Scientist: How does a binder grip a protein surface that mixes greasy strand side chains, long basic ones and a small polar loop? Our target is a C-type lysozyme inhibitor domain-containing protein from Acinetobacter, and our binder is a nanobody, numbered sequentially along its chain.

Target: MKYFLSLTLLVLAMTGCTSSPKTETLQDKATRNTSADTQVLKFSGPNGLLIFLKSSDNFETALMTDNSGMVYRLKQTVAGSGIRLANNNGVSIHFKRGEGVVEFVKDQPISITEVK

Starting nanobody: QVQLQESGGGLVQAGGSLRLSCAKSGRGGEILFMGWFRQAPGKEREFVAAINDLVDSTNYADSVKGRFTILRDKGMNTAYLQMNSLEPEDTAVYYCAASLLNLSDGKIYRFWGQGTQVTVSS

Computed backbone of the complex, before any changes:
């Protein structure tokens, strides 16, 4: 009910008024809000290392935490493949489908594997 | 000034139980992580158990799974570690730690308690 009715009425009104991009309609809001957008990835590494990576913007930014309770704010950086996030203090994580590397100190890589 | 205060440590016979408490006091932000670590004489401090509110998970070290349970009192800023089936190798100073988001500056800060001794006799 809510999705169908709102979408139809708003779209028709917009086509009569302008050629501008769709206004932020109830359809756009409802579709975007139903996704929730929050994603959490879990990785394991050597010596019992656990890493969680949480993002609400498809990994444009993320919070990374480990089992010691340290939390790092990271931003996506340029990468040839997969996703790489980093801060300005030498902390980074780079992963693609199930495999990755984390650095808590620049140039000291630790291999990690995604856990389901 | 955020402070963490542990309590509930002591001497117990092997096979016994203890319940540790960690209370956060002082003005602080949102708790993202609250957990327990321990350090036995001559060893490195090691992770025991935590509630990680950032990712809605509870995690335990392999050595304590099935014997220890971490709980948090809703709205009271207190965490508990229920320790059952205690063994002499559980003897250590147990430390509480928390990570908090400070809402006024958006930064994340980490705090440690002073520690509480747990001694398990055979």
């Amino acid at each position: 009910m809510k999705y169908f009715l709102s979408l139809t009425l708003l779209v028709l009104a917009m086509t009569g008024c302008t050629s501008s991009p769709k206004t932020e309609t109830l359809q756009d809001k409802a579709t975007r809000n139903t996704s929730a957008d929050t994603q959490v990835l879990k990785f394991s590494g050597p010596n019992g290392l656990l890493i969680f990576l949480k993002s609400s913007d498809n990994f444009e930014t993320a919070l990374m935490t480990d089992n010691s309770g340290m939390v790092y704010r990271l931003k996506q950086t340029v990468a040839g493949s997969g996703i790489r996030l980093a801060n300005n203090n030498g902390v980074s994580i780079h992963f693609k489908r199930g495999e990755g590397v984390v650095e808590f100190v620049k140039d000291q890589p630790i291999s990690i594997t995604e856990v389901k | 000034q955020v402070q963490l205060q542990e309590s509930g440590g002591g001497l117990v016979q092997a096979g016994g139980s203890l319940r540790l408490s960690c209370a956060k006091s002082g003005r602080g932000g949102e708790i993202l992580f609250m957990g327990w670590f321990r350090q036995a004489p001559g060893k490195e401090r090691e992770f025991v158990a935590a509630i990680n509110d950032l990712v809605d998970s509870t995690n335990y070290a392999d050595s304590v799974k099935g014997r220890f349970t971490i709980l948090r009192d809703k709205g009271m800023n207190t965490a508990y570690l229920q320790m059952n089936s205690l063994e002499p190798e559980d003897t250590a100073v147990y430390y509480c730690a928390a990570s908090l988001l400070n809402l006024s500056d958006g930064k994340i800060y980490r705090f440690w308690g002073q520690g509480t001794q747990v001694t398990v006799s055979s």

Colleague: It has to bury the greasy parts while giving polar groups partners. All structures and outcomes here are computed predictions for the interface, not measurements. Initially, the nanobody's CDR2 covers target Phe52, Lys54, Leu63 and Thr65, while CDR3 follows the target from Ser68 to Arg73.

Scientist: How does the first round, Asn52His/Leu54Asp/Val55Lys in CDR2, affect the bound state?

Colleague: It is predicted to be destabilised, with no reliable pose. Leu54 packs against target Lys54, Leu63 and Thr65, and Val55 against target Val40, Phe52 and Lys54. Burying charges there is plausibly costly, though the marginal Asn52 changes too.

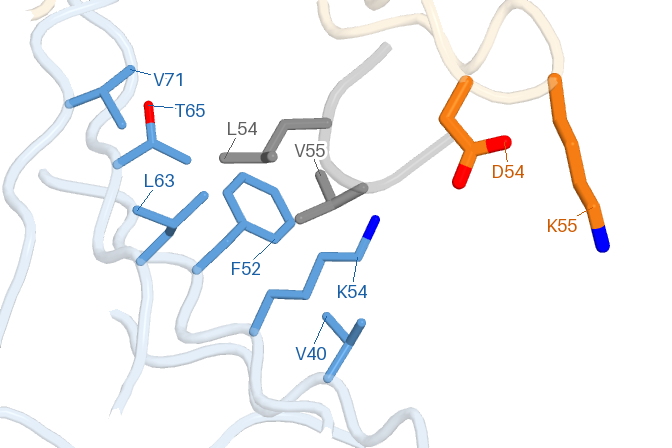
Leu54Asp/Val55Lys overlaid on the earlier pose near target Phe52, Lys54 and Leu63, with old side chains gray, new ones orange and the target blue. Here and below, any dashes link polar atoms that lie close in one sampled model; the text counts only contacts that most of the models share.

Scientist: Would Asn52Asp/Ser99Asn/Asn102Asp bind less well than the baseline, our best design so far?

Colleague: Yes, it is expected to, and its placement is uncertain. Asn52 only grazes the target and Asn102 has no steady partner, but Ser99 in CDR3 hydrogen-bonds to the target Gly69 backbone. Disturbing that bond or adding charge could be responsible.

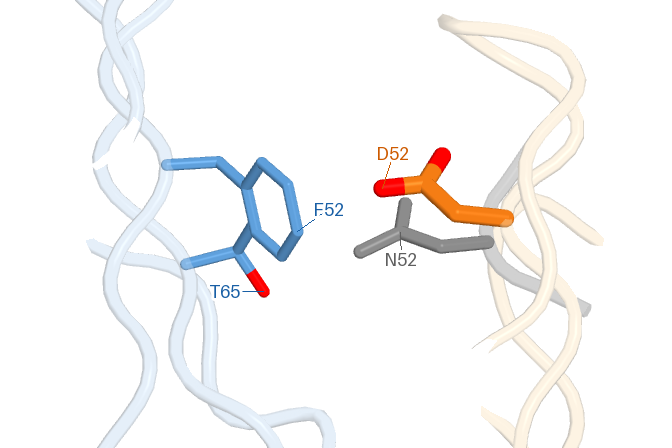
Asn52Asp overlaid on the earlier pose beside target Phe52 and Thr65.

Scientist: What's the binding outcome of Ser99Asp/Leu101Ile/Arg110Leu in CDR3?

Colleague: A predicted reduction, without a dependable pose. Leu101 is peripheral, but Ser99 and Arg110 bond to the backbone of target Gly69 and Ser68. Neither aspartate's nor leucine's side chain can ordinarily donate a hydrogen bond, which may matter.

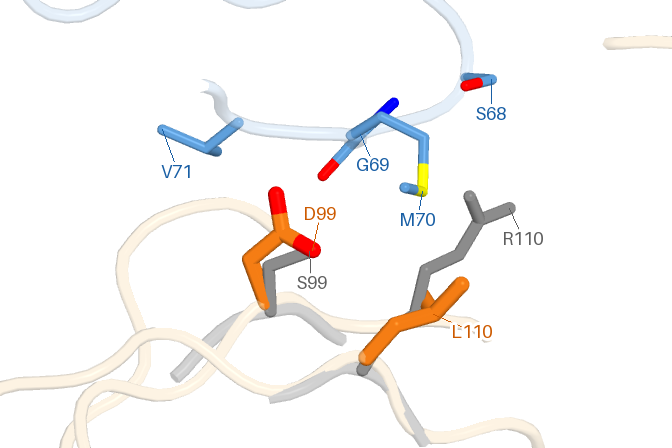
Arg110Leu/Ser99Asp overlaid on the earlier pose near target Ser68, Gly69 and Met70.

Scientist: And the impact of Lys107Asp?

Colleague: The modelled bound state is stabilised, making this the baseline. Neither residue at this CDR3 position steadily touches the target, so the cause is unclear. Elsewhere, Val55 gains contact with target Thr65, Ser57 with target Phe52, and Asn59 with target Leu50.

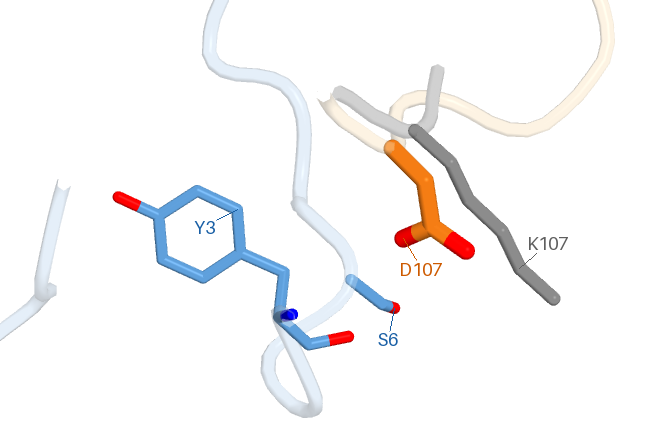
Lys107Asp, with the old binder overlaid on the new pose, and target Tyr3 and Ser6.

Scientist: Would Leu54Val/Ser99His/Ile108Val bind less well?

Colleague: Yes, far less well in the prediction, which settles on no clear pose. Leu54 and Ile108 both touch target Val71, and both shrink while the Gly69 partner, Ser99, grows. Their effects can't be separated here.

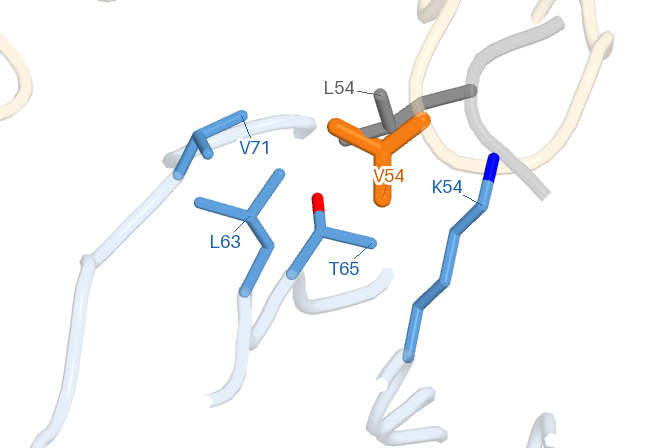
Leu54Val with target Lys54, Leu63, Thr65 and Val71.

Scientist: What comes of Asp107Glu/Ile108Leu?

Colleague: A large predicted reduction, with the pose unresolved. Asp107 has no steady contact, while Ile108 rests on target Val71. Moving the side chain's branch point might spoil that fit, but glutamate could contribute.

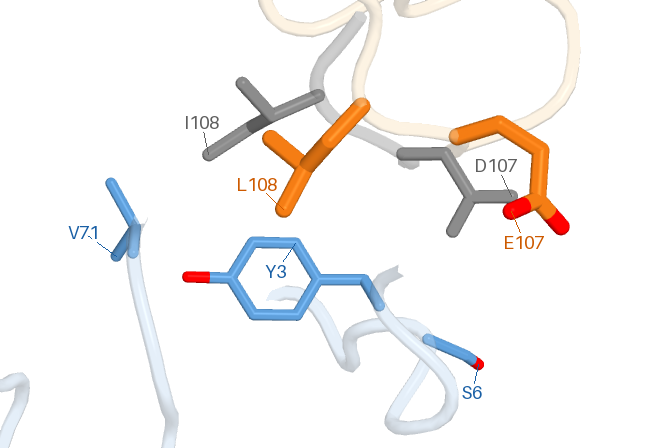
Ile108Leu/Asp107Glu overlaid on the earlier pose, with target Val71, Tyr3 and Ser6.

Scientist: How does Ser57Asn/Asn59Phe/Ser99Pro affect the complex?

Colleague: It is strongly destabilised in the model, and no arrangement is convincing. Ser57 and Asn59 lie against target Phe52, where larger residues may crowd. Proline also lacks the hydroxyl that serine offers target Gly69.

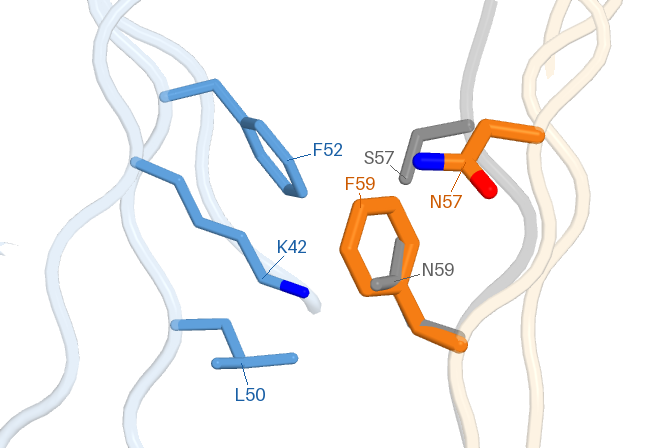
Asn59Phe/Ser57Asn overlaid on the earlier pose near target Leu50 and Phe52.

Scientist: Would Val55Tyr/Gly106Met/Asp107Gly be a weaker binder?

Colleague: Yes, much weaker by prediction, with no trustworthy placement. Val55 nestles among target Val40, Phe52 and Thr65, perhaps too snugly for tyrosine. The other positions lack steady contacts, but moving a glycine could reshape CDR3.

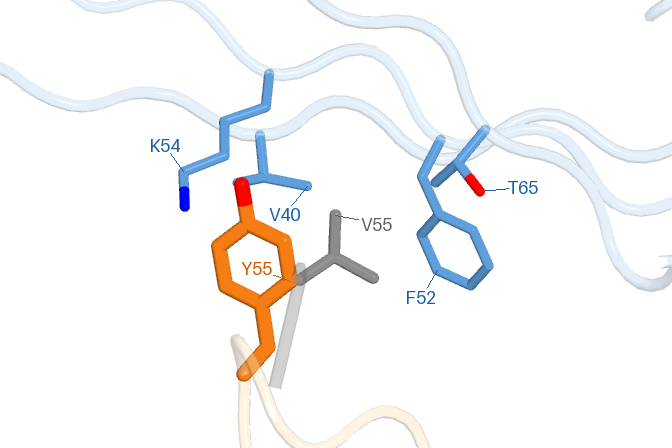
Val55Tyr overlaid on the earlier pose among target Val40, Phe52 and Thr65.

Scientist: What's the outcome of Phe33Leu/Gly106Tyr/Asp107Pro?

Colleague: A large computed reduction, leaving the docking uncertain. Phe33 in CDR1 covers the target's Asn67 to Gly69 turn. That cover changes, while losing glycine and adding proline probably restricts CDR3.

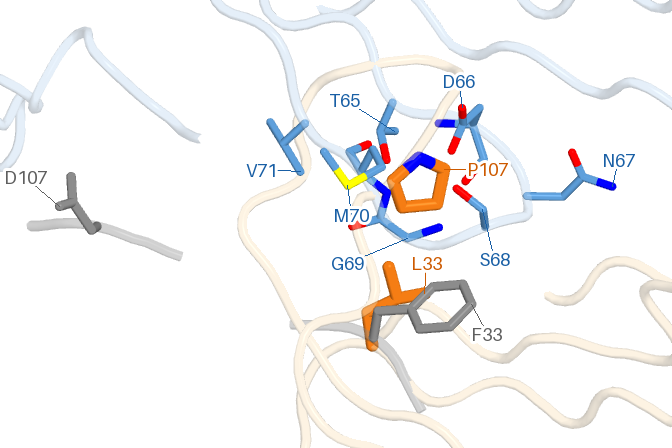
Phe33Leu/Asp107Pro overlaid on the earlier pose beside target Asn67 through Val71.

Scientist: What does Leu54Val alone do to the bound state?

Colleague: It is predicted to destabilise it. Valine keeps the backbone hydrogen bond to target Lys54 and still touches target Leu63, Thr65 and Val71. But the pose shifts, parting Ser57 from target Phe52 and Asn59 from target Leu50. In this setting, the shorter side chain seems to cost its neighbours their contacts.

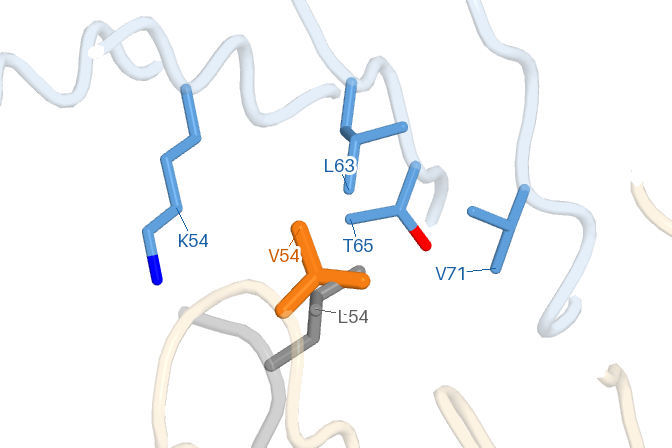
Leu54Val beside target Lys54, Leu63, Thr65 and Val71.

Scientist: Would Phe33Val/Leu54Met/Gly106Val bind less well?

Colleague: Yes, far less well in the model, which can't place it reliably. The residues covering the target's turn and its Leu63 patch both change shape, and CDR3 loses a glycine. Staying hydrophobic is apparently not enough.

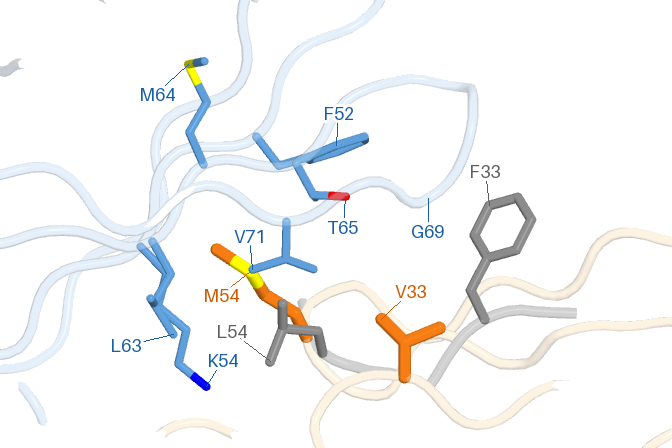
Leu54Met/Phe33Val near target Leu63, Thr65, Gly69 and Val71.

Scientist: What results from Phe33Trp/Ser99Thr/Arg110Phe?

Colleague: A large predicted reduction, with no settled pose. All these positions meet the target around Ser68 and Gly69. Tryptophan adds bulk, and phenylalanine can't reproduce Arg110's hydrogen bonding to target Ser68; either might hurt.

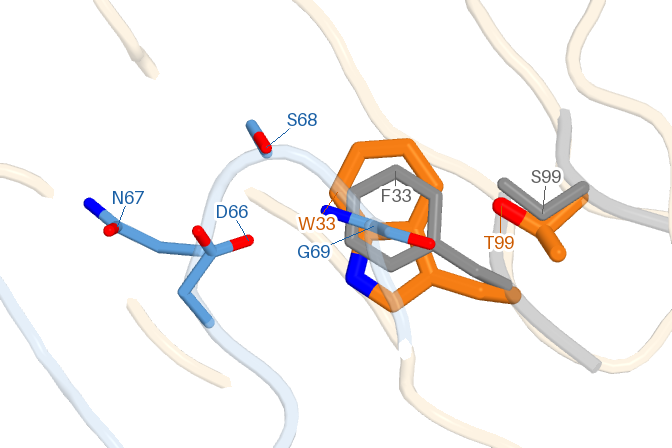
Phe33Trp/Ser99Thr overlaid on the earlier pose near target Asp66 through Gly69.

Scientist: What is the impact of Ser57Leu?

Colleague: The computed complex is destabilised. Leucine touches target Phe52 as serine does, but Leu54, Val55 and Asn59 lose target Val71, Thr65 and Leu50, respectively. The extra bulk may prop CDR2 away.

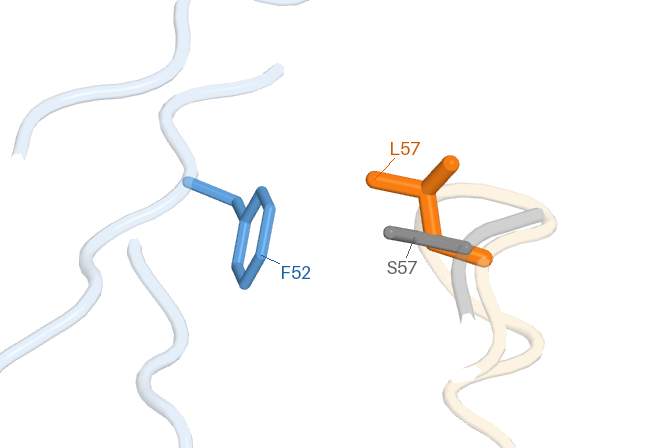
Ser57Leu beside target Phe52.

Scientist: Would Phe33Ala/Val55Ile/Ile108Val bind less well?

Colleague: No, it is predicted to bind better, in a different pose, and becomes the baseline. Ala33 touches only Gly69 of the target's turn, Ile55 keeps target Phe52 and Thr65 but not Val40, and Val108 stays on target Val71. Trimming bulk may permit better seating, though no substitution earns individual credit.

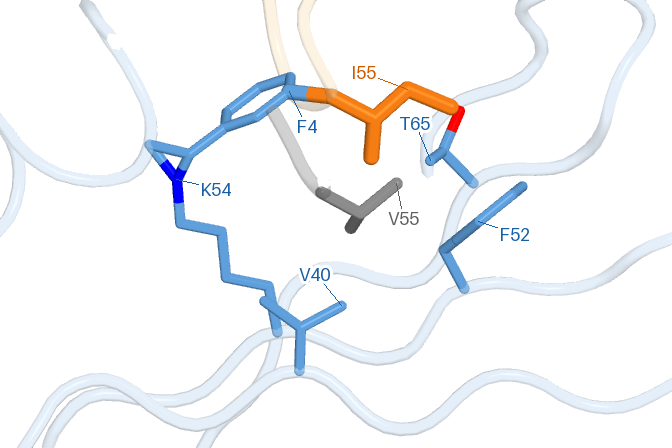
Val55Ile near target Val40, Phe52 and Thr65.

Scientist: What's the binding outcome of Asn52Gln/Asp56Phe/Val108Ile?

Colleague: A large modelled reduction, with no credible pose. Asn52 now hydrogen-bonds to target Thr65, which longer glutamine might overshoot. Asp56 has no steady partner and Val108 touches target Val71; enlarging either could also contribute.

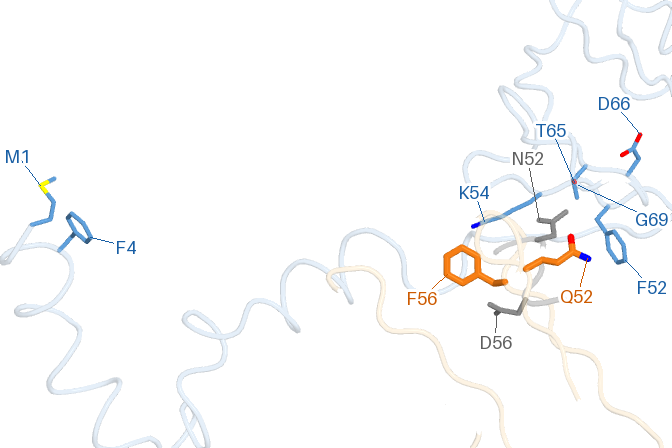
Asn52Gln/Asp56Phe near target Phe52, Thr65 and Asp66.

Scientist: How does Asn59Tyr affect the bound state?

Colleague: It is greatly destabilised in the prediction, and the placement becomes doubtful. In the baseline, Asn59 hydrogen-bonds to the target Asn67 backbone. A long aromatic side chain probably can't fit where that short amide does.

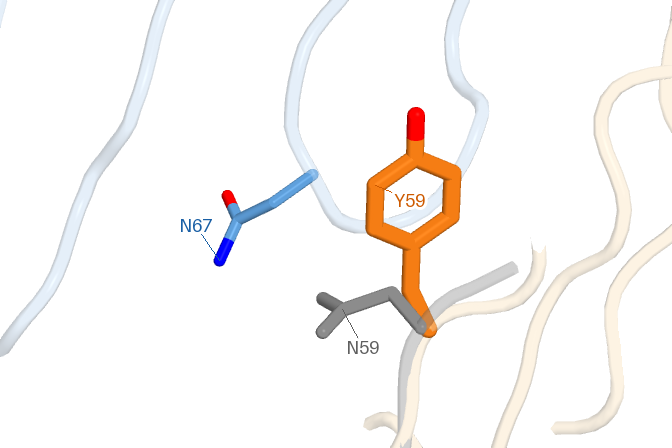
Asn59Tyr overlaid on the earlier pose beside target Asn67.

Scientist: Would Leu54Val/Ser99His bind less well than this baseline?

Colleague: No, it is expected to bind better, and it is carried forward. Val54 keeps leucine's packing partners and regains the backbone bond to target Lys54. His99 bonds to the backbone of target Val71 as well as Gly69, and packs against target Met70 and Val71. As the pose shifts, Ala33 and Arg110 leave target Gly69, but Phe37 reaches target Met70, Val108 reaches target Arg73, and Arg110 bonds to target Tyr72.

Both substitutions also appear in round five, whose variant lacks only Ala33 and Ile55. So their value depends on context; perhaps alanine leaves room for histidine.

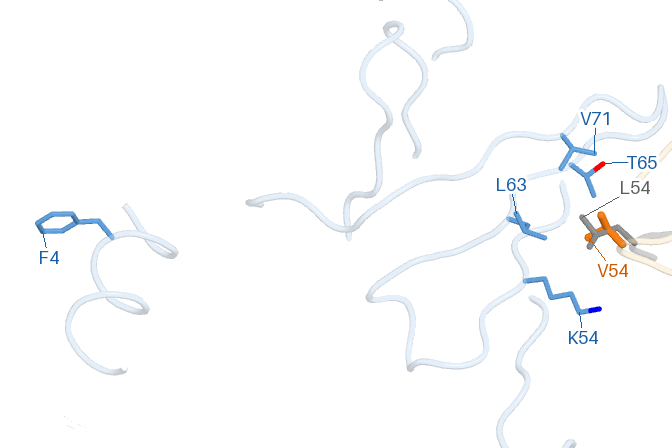
Leu54Val among target Lys54, Leu63, Thr65 and Val71.

Scientist: What comes of Val54Phe?

Colleague: A large predicted reduction. Phenylalanine keeps valine's partners, but the pose shifts. Ile55 gains target Lys54, while Phe37 loses target Ser68 and Met70, and Asn59 trades its bond to target Asn67 for mere packing. The ring seems to lever distant contacts apart.

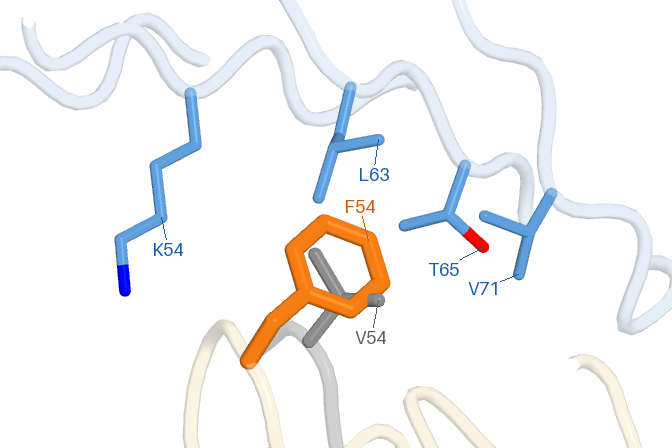
Val54Phe against target Lys54, Leu63, Thr65 and Val71.

Scientist: And the impact of His99Thr/Val108Ile/Arg110Phe?

Colleague: The modelled bound state is strongly destabilised. Thr99 bonds to target Gly69 but no longer Val71, Ile108 misses target Arg73, and Phe110 can't bond to target Tyr72. The pose shifts, and Phe37 and Trp112 leave target Met70. New contacts from Ala33 to target Gly69 and Asn52 to target Asp66 apparently don't compensate.

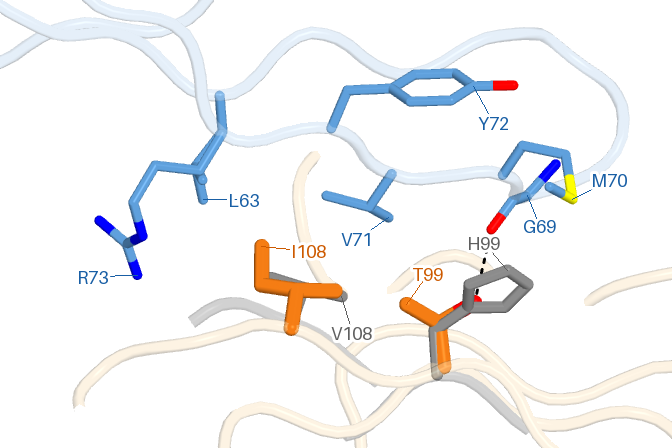
His99Thr/Val108Ile near target Gly69 through Arg73, with the old binder overlaid on the new pose.

Scientist: Which design comes out best overall?

Colleague: The round seventeen baseline, carrying Phe33Ala/Leu54Val/Val55Ile/Ser99His/Lys107Asp/Ile108Val. It is predicted to bind far better than the start, with a confidently modelled interface.

Its sequence: QVQLQESGGGLVQAGGSLRLSCAKSGRGGEILAMGWFRQAPGKEREFVAAINDVIDSTNYADSVKGRFTILRDKGMNTAYLQMNSLEPEDTAVYYCAAHLLNLSDGDVYRFWGQGTQVTVSS

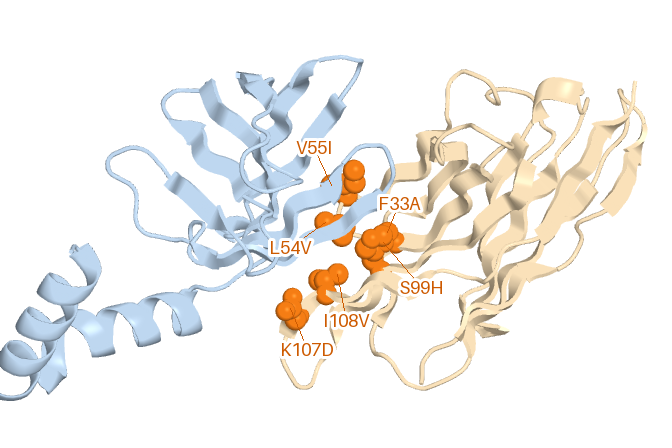
The whole final complex, target pale blue and binder pale orange, with side chains that differ from the start as orange spheres.

Scientist: So what does this target want from a binder?

Colleague: The predictions favor compact hydrophobic residues over its strands: Val54 on target Leu63, Thr65 and Val71, Ile55 on target Phe52, and Val108 on target Val71 and Arg73. Framework Phe37 and Trp112 cover target Met70.

Around that packing, they favor well-placed hydrogen bonds: Asn52 to target Thr65, Asn59 to the target Asn67 backbone, His99 to the target Gly69 and Val71 backbone, and Arg110 to target Tyr72. The backbones of Val54 and Gly106 bond to target Lys54 and Arg73.

They disfavor extra bulk at nanobody positions 54, 57 and 59. With less certainty, since those substitutions come in groups, they disfavor charges at 54 and 55 and replacing Gly106 or Arg110. Ala33, Val54 and His99 are best kept together with Ile55, because the same substitution can fare differently when its neighbours change.